User: A tyrosine flanked by a glutamine and a glycine sits in a mostly helical site on my target, a bacterial glycoside hydrolase family protein. How does an 88-residue minibinder engage that site?

Target: PITRERARELAINLLEQQYGACVRDSLGDTRVHAAEFAQAVDFAGQYGCGAWRGSSMLARTRAGDYAGACHSYLSWRFMTSTQPLQGFSAYRWDDAGRPTRWRFDCSAPGNKVCRGVWTRQQVRHAACMEAQP

Starting binder: MTKKELVKELEEVAEYLQKEIKEMFKKGDMNEKNYKYLMKRFKEFFKELDELTKDPEILEEYGDEIMDLYNKVYNMYINLEDNYLLKK

Predicted starting complex, target first:
């Protein structure tokens, strides 16, 4: 049977293999700590390389605002739905003005909907901030 | 195949993969062979998503759906890791 250590090893290698080049290329000449690189790769695994390339995390990193880049992870705190679930708010509409997509702010205190989304961004934020001098 | 049909097909593949994972956990079948199989399936799915994002018309029209697919597959992948690492 697979060990927990081996399972972790396989999981880490997958994301780096898929998104390491994207994150590295997006940074250009900008240098970051290994921890910052790891968070960016992990983020790209969750939201796609396009989301990373268009993110404030990347833009602020390239501008030298490293702490601001870390804080930008906290903006990625929504769970989305194609259904008008209880507690979700519309954020996308069709041409007739009818809502087509809804989202929930996972940072809402005490919510039982998506605490994990918020917790994960807090972890990314903390790891990013820890890498700062 | 139309761009809409391609995106929908990937949504269906993601739903099937999710069901497959749930059945593996329910039956206690998460051995190394099945774990490696799932990692290969995740890698292939990420590659398919990455290829879709190279077409700017697909991104403009189906960007939200593609982001949902990335997030769905990522959650399946990370829940495997968490269930293995945190289950004690």
């Amino acid at each position: 049977p697979i060990t927990r250590e081996r399972a972790r090893e396989l999981a880490i290698n997958l994301l780096e293999q898929q998104y390491g080049a994207c994150v590295r290329d997006s940074l250009g000449d900008t240098r970051v700590h290994a921890a910052e690189f790891a968070q960016a790769v992990d983020f790209a695994g969750q939201y796609g390389c396009g989301a990373w390339r268009g993110s404030s995390m990347l833009a602020r990193t390239r501008a030298g605002d490293y702490a601001g880049a870390c804080h930008s992870y906290l903006s990625w705190r929504f769970m989305t739905s194609t259904q008008p679930l209880q507690g979700f708010s519309a954020y996308r509409w069709d041409d007739a003005g009818r809502p087509t997509r809804w989202r929930f702010d996972c940072s809402a205190p005490g919510n039982k909907v998506c605490r994990g989304v918020w917790t994960r961004q807090q972890v990314r934020h903390a790891a990013c901030m820890e890498a700062q001098p | 195949m139309t761009k809409k049909e391609l995106v929908k097909e990937l949504e269906e593949v993601a739903e099937y993969l999710q069901k497959e994972i749930k059945e593996m956990f329910k039956k206690g079948d998460m051995n190394e062979k099945n774990y490696k199989y799932l990692m290969k399936r995740f890698k292939e799915f990420f590659k398919e998503l990455d290829e879709l994002t190279k077409d700017p018309e697909i991104l403009e029209e189906y960007g939200d759906e593609i982001m949902d697919l990335y997030n769905k597959v990522y959650n399946m992948y990370i829940n495997l890791e968490d269930n293995y690492l945190l289950k004690k």

Model: The binder uses mainly its second and third helices. The third lays Met67 and Tyr70 against that tyrosine, the target's Tyr47, while the second covers the target's Leu10 and Leu14. Every structure here, and every gain, loss or tie, is a computational estimate rather than a measurement.

User: What happens with asparagine in place of the binder's Leu86?

Model: Leu86, in the end loop, has no stable target contact. The mutant is a predicted gain and becomes the parent sequence. Asn86 grazes the target's Arg4, and the binder's Leu85 gains a backbone hydrogen bond to that arginine. A polar residue may suit this charged edge better than leucine.

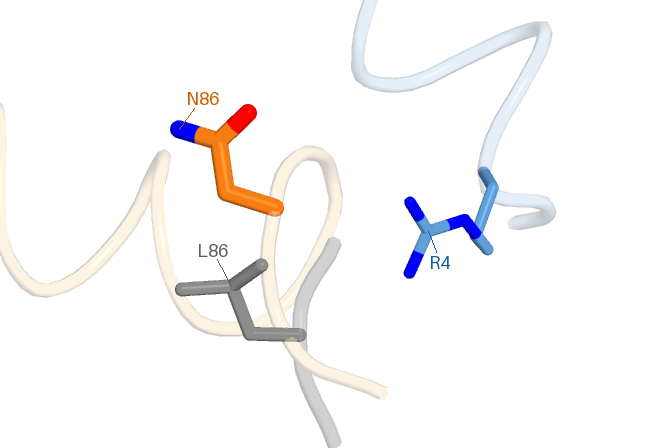
Asparagine (orange) in place of Leu86 (gray) near the target's Arg4 (blue), with the old binder overlaid on the new pose. Here and below, any dashes link polar atoms that lie close in one sampled model; the text follows the consensus of the predictions, so the two can differ.

User: And leucine in place of Met67, with tyrosine in place of Asp82?

Model: Met67 rests on the target's Tyr47 and Trp76; Asp82 has no lasting partner. The pair is predicted to diminish binding sharply. Leu67 reaches only Tyr47, Tyr82 finds no partner, and the binder's Glu32 loses its salt bridge to the target's Arg6. Neither mutation can be blamed alone.

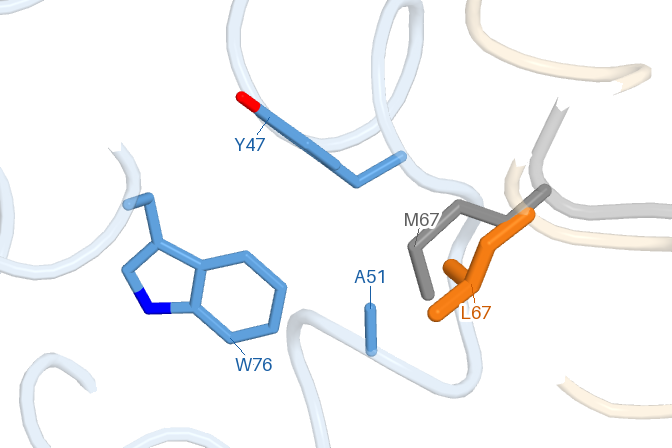
Leucine in place of Met67, with the target's Tyr47, Ala51 and Trp76.

User: What about aspartate in place of Asn79 and isoleucine in place of Glu81?

Model: Both lie in the third helix, where Asn79 makes no steady contact and Glu81 touches the target's Ala11. This mutant comes out far behind in the prediction, with no reliable pose to interpret. Removing an acid near the target's arginines might contribute.

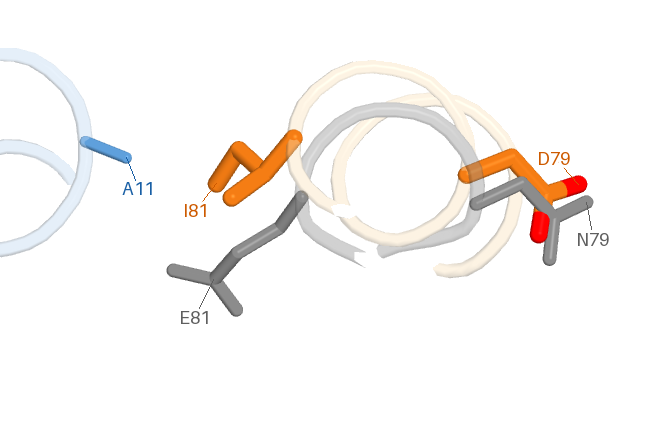
Isoleucine in place of Glu81 and aspartate in place of Asn79, overlaid on the parent's pose with the target's Ala11.

User: Suppose we put serine in place of Met30 and threonine in place of Asn75.

Model: Met30, in a loop, brushes the target's Pro1 and Ile2, and Asn75 brushes its Arg120. The change is expected to hurt. Ser30 forms a backbone hydrogen bond with Ile2, but Thr75 has no stable contact, and the binder's Tyr35 and Tyr84 lose contacts with the target's Ala7. Those losses may outweigh the new bond.

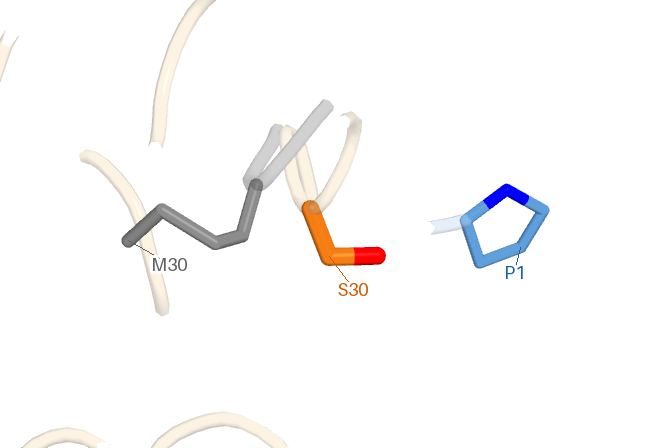
Serine in place of Met30, beside the target's Pro1.

User: How does arginine in place of Phe46 fare, with serine in place of Glu48?

Model: In the second helix, Phe46 nestles against the target's Leu14, Leu15 and Tyr19, while Glu48 is unengaged. The prediction is about even, so the parent sequence stays. Arg46 leaves the leucines, keeps Tyr19 and hydrogen-bonds to the target's Gln18; Ser48 remains unengaged. Polar bonding perhaps offsets the lost hydrophobic contact.

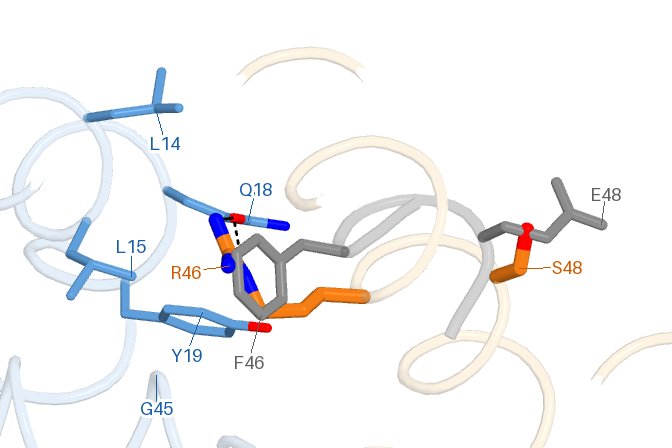
Arginine in place of Phe46 and serine in place of Glu48, with the target's Leu14, Leu15, Gln18, Tyr19 and Gly45.

User: And tyrosine in place of Phe46, with leucine in place of Met67?

Model: Phe46 again starts on the target's leucines and Tyr19, and Met67 on its Tyr47 and Trp76. The mutant strongly outperforms in silico, and both mutations enter the parent sequence. Tyr46 lies against the target's Leu15, Gln18, Tyr19 and Gly45 and hydrogen-bonds to the Gly45 backbone. Leu67 keeps only Tyr47, and the binder's Asp82 gains a salt bridge to the target's Arg4. A ring with a polar tip plausibly suits this partly hydrophobic pocket, though the two mutations share the credit.

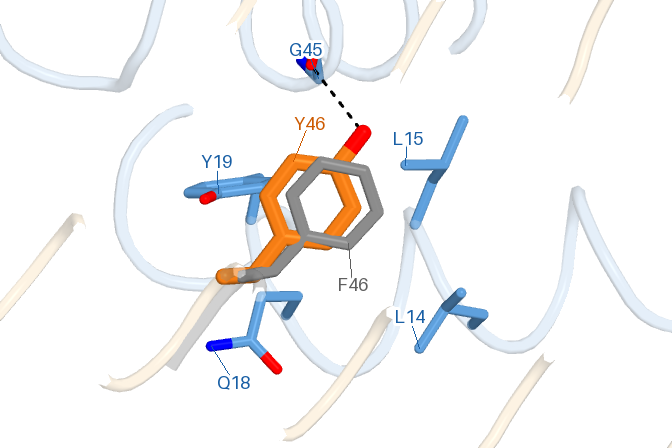
Tyrosine in place of Phe46, among the target's Leu14, Leu15, Gln18, Tyr19 and Gly45.

User: What about leucine in place of Tyr35 and histidine in place of Tyr74?

Model: Tyr35 covers the target's Ile2 and Ala7. Tyr74 lies along its Gly45 and Gln46 and hydrogen-bonds to its Asp42 and Arg124. Here the result is a large predicted loss. Leu35 trades Ile2 for Leu10, and His74 still bonds to Asp42 but misses Arg124. The smaller side chains may fill their places less well, and either could be responsible.

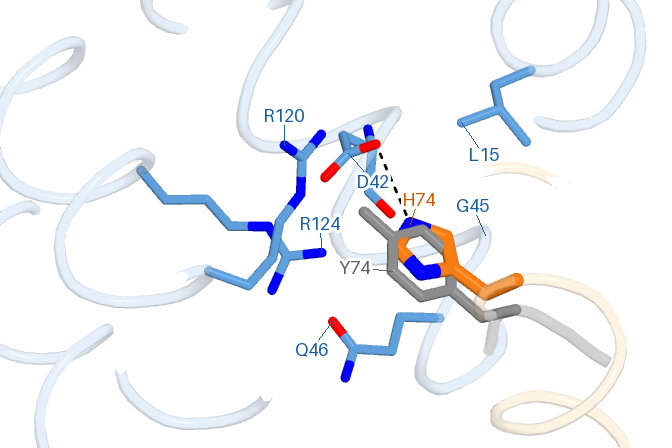
Histidine in place of Tyr74, with the target's Asp42, Gly45, Gln46, Arg120 and Arg124.

User: Consider glutamine in place of Lys36 and proline in place of Asp64.

Model: Lys36 touches the target's Leu10, close to the like-charged Arg6. Asp64 forms salt bridges with the target's Arg92 and Arg101, both in strands. The mutant underperforms badly in silico. Gln36 keeps Leu10 without the repulsion, while Pro64 merely leans on the target's Thr82 and Arg101. Lost charge pairing and proline's strain on the helix are the likelier causes.

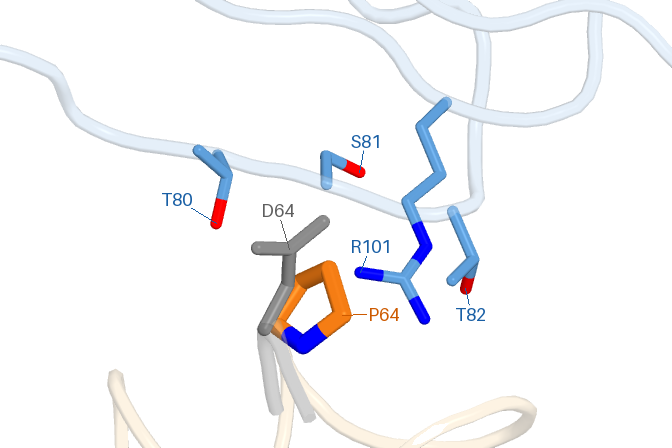
Proline in place of Asp64 near the target's Thr80, Ser81, Thr82 and Arg101, with the old binder overlaid on the new pose.

User: What does methionine in place of Tyr46 do?

Model: Tyr46 spans the pocket from the target's Leu15 to its Gly45 backbone. Methionine comes out behind in the prediction. It touches the target's Leu14, Gln18 and Tyr19 but loses Leu15 and Gly45. This single mutation suggests that tyrosine's ring and hydroxyl offer something a flexible hydrophobic chain cannot.

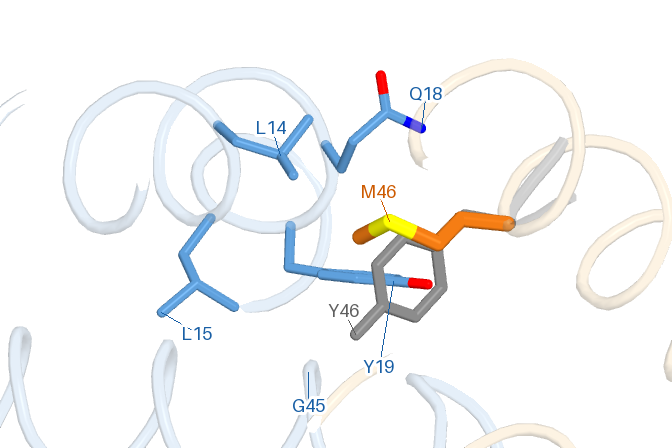
Methionine in place of Tyr46, with the target's Leu14, Leu15, Gln18, Tyr19 and Gly45.

User: And aspartate in place of Glu32, with phenylalanine in place of Lys43?

Model: In the second helix, Glu32 touches the target's Ile2 and forms a salt bridge with its Arg6, while Lys43 lies on its Leu14. Together the mutations are expected to hurt considerably. Asp32 bonds to the Ile2 backbone but loses Arg6, and the binder's Met30 loses its own backbone bond to Ile2. Phe43 touches Leu14 and Gln18. The shorter acid may lack the necessary reach, though phenylalanine could also contribute.

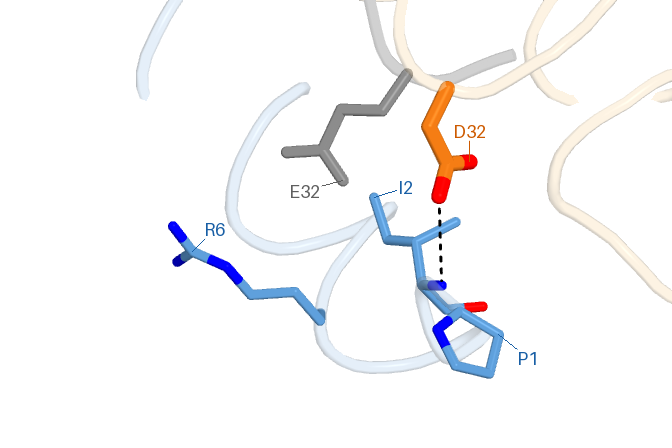
Aspartate in place of Glu32, near the target's Pro1, Ile2 and Arg6.

User: How about histidine in place of Tyr77?

Model: From the third helix, Tyr77 sits over the target's Ala11 and Leu15. Histidine is predicted to diminish binding. It keeps Leu15 but exchanges Ala11 for Leu14, and the binder's Glu81 loses a backbone hydrogen bond with the target's Arg4. A smaller, more polar ring probably covers this hydrophobic patch less well.

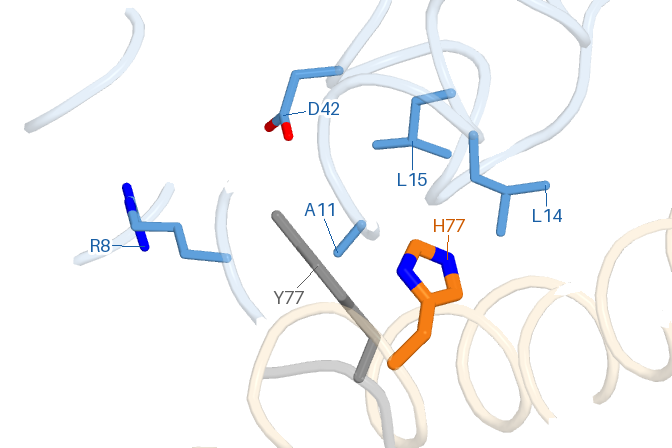
Histidine in place of Tyr77, with the target's Arg8, Ala11, Leu14, Leu15 and Asp42.

User: And leucine in place of Asp82?

Model: Asp82, late in the third helix, pairs with the target's Arg4. This mutation alone brings a large predicted loss and leaves no trustworthy pose. Leucine cannot form that salt bridge, which suggests the acid helps hold this end of the binder.

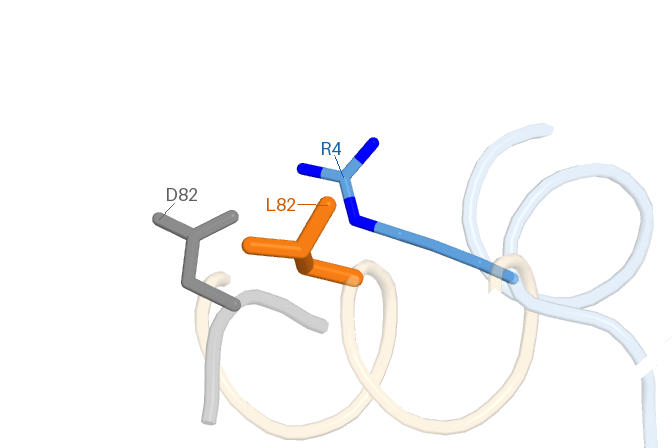
Leucine in place of Asp82, overlaid on the parent's pose with the target's Arg4.

User: What if we use phenylalanine in place of Tyr74 and arginine in place of Glu81?

Model: Tyr74 hydrogen-bonds to the target's Asp42 and Arg124; Glu81 pairs with its Arg8 and has a backbone bond with Arg4. Predicted binding is essentially unchanged, and the parent sequence stands. Phe74 loses the hydrogen bonds but lies against the target's Gly45, Gln46 and Arg120. Arg81 sits near the like-charged Arg8 yet forms a salt bridge with Asp42. Either the hydroxyl is dispensable or the new bridge compensates for it.

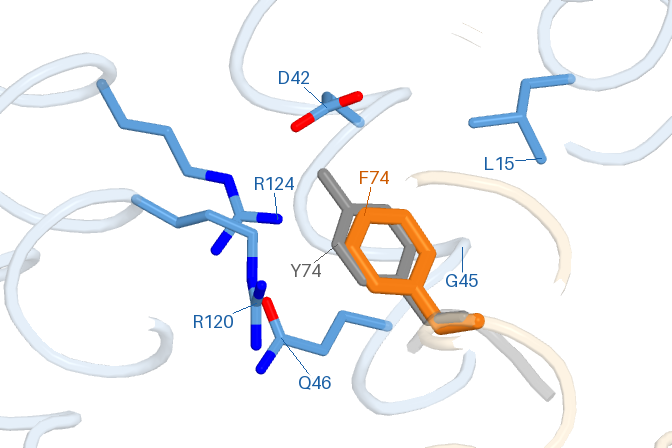
Phenylalanine in place of Tyr74, with the target's Asp42, Gly45, Gln46, Arg120 and Arg124.

User: What about lysine in place of Glu9 and lysine in place of Glu60?

Model: These glutamates, in the first and third helices, have no steady target contact. The pair is predicted to boost binding, so both join the parent sequence. Neither lysine engages the target, although the binder's Tyr46 adds contact with the target's Leu14. The contacts do not really explain the gain; altered charge balance within the binder is one possibility.

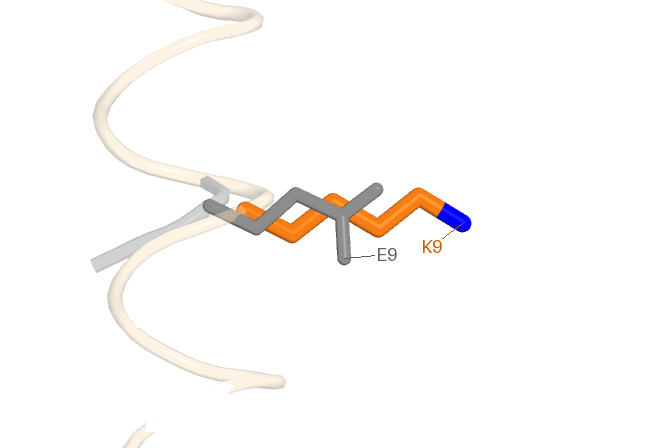
Lysine in place of Glu9, with no target residue close enough to draw.

User: And glutamate in place of Lys47, with tyrosine in place of Asp82?

Model: Lys47 only skims the target's Gln18, while Asp82 holds its salt bridge to Arg4. The mutant falls far behind in the prediction. Glu47 still skims Gln18, Tyr82 has no stable partner, and the pose shifts, costing contacts with the target's Ile2, Arg6 and Leu10. Losing the acid is a plausible cause, given the leucine result.

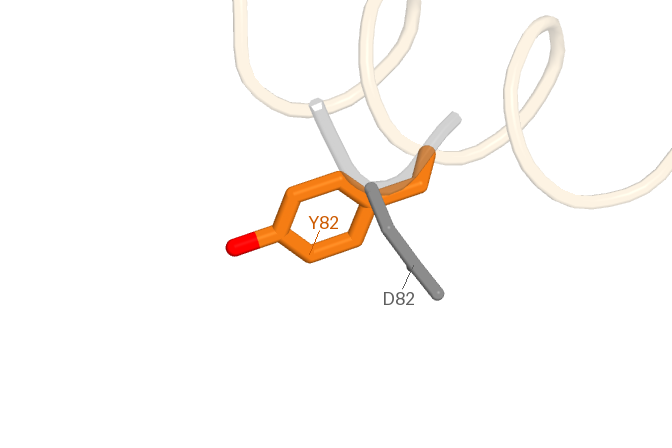
Tyrosine in place of Asp82, with the old binder overlaid on the new pose and no target residue close enough to draw.

User: How about leucine in place of Tyr77, with tyrosine in place of Asp82?

Model: Tyr77 covers the target's Ala11 and Leu15, and Asp82 pairs with its Arg4. This combination underperforms in silico. Leu77 keeps both contacts, and Tyr82 rests against Arg4 without a salt bridge. Contacts with the target's Ile2, Arg6 and Leu10 again disappear. Touching the arginine may only partly replace pairing with it, though leucine's share is unknown.

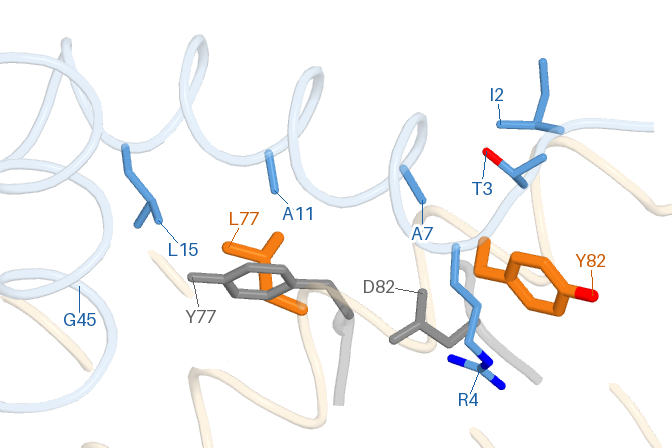
Leucine in place of Tyr77 and tyrosine in place of Asp82, with target residues including Arg4, Ala7, Ala11 and Leu15.

User: Which design is best overall, and what does this target want?

Model: The best carries Lys9, Tyr46, Lys60, Leu67 and Asn86. It is a large predicted gain over the start, with a confidently modelled interface.

Final binder: MTKKELVKKLEEVAEYLQKEIKEMFKKGDMNEKNYKYLMKRFKEFYKELDELTKDPEILKEYGDEILDLYNKVYNMYINLEDNYLNKK

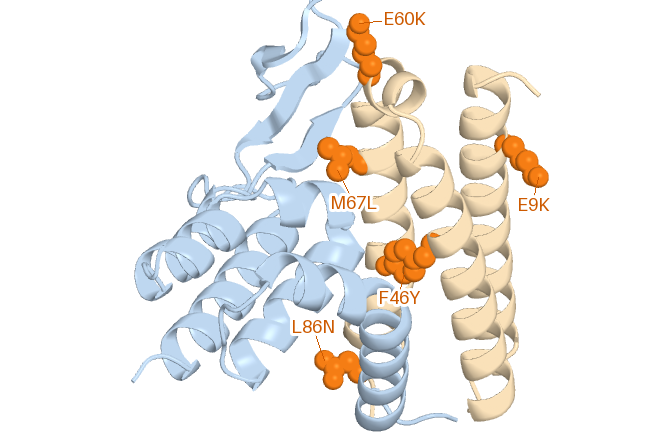
The final complex, with the target pale blue, the binder pale orange and the side chains changed from the start as orange spheres.

The predictions favor aromatic side chains in the middle of the site and acids facing the arginines around it. On the binder, position 46 suits a tyrosine that covers the target's leucines and bonds to its Gly45 backbone. Position 77 prefers tyrosine to histidine over the target's Ala11 and Leu15, and position 74 suits a large ring along its Gly45 and Gln46. The binder's Leu67 and Tyr70 cover the target's Tyr47.

Among the binder's acids, Asp82 facing the target's Arg4 has the clearest support. Glu32 facing Arg6 and Asp64 facing Arg92 and Arg101 also look worth keeping, though each changes only alongside another mutation. At binder position 86, asparagine is favored over leucine. The predictions argue against removing or shortening those acids, putting proline in the third helix, and swapping the interface tyrosines for smaller side chains.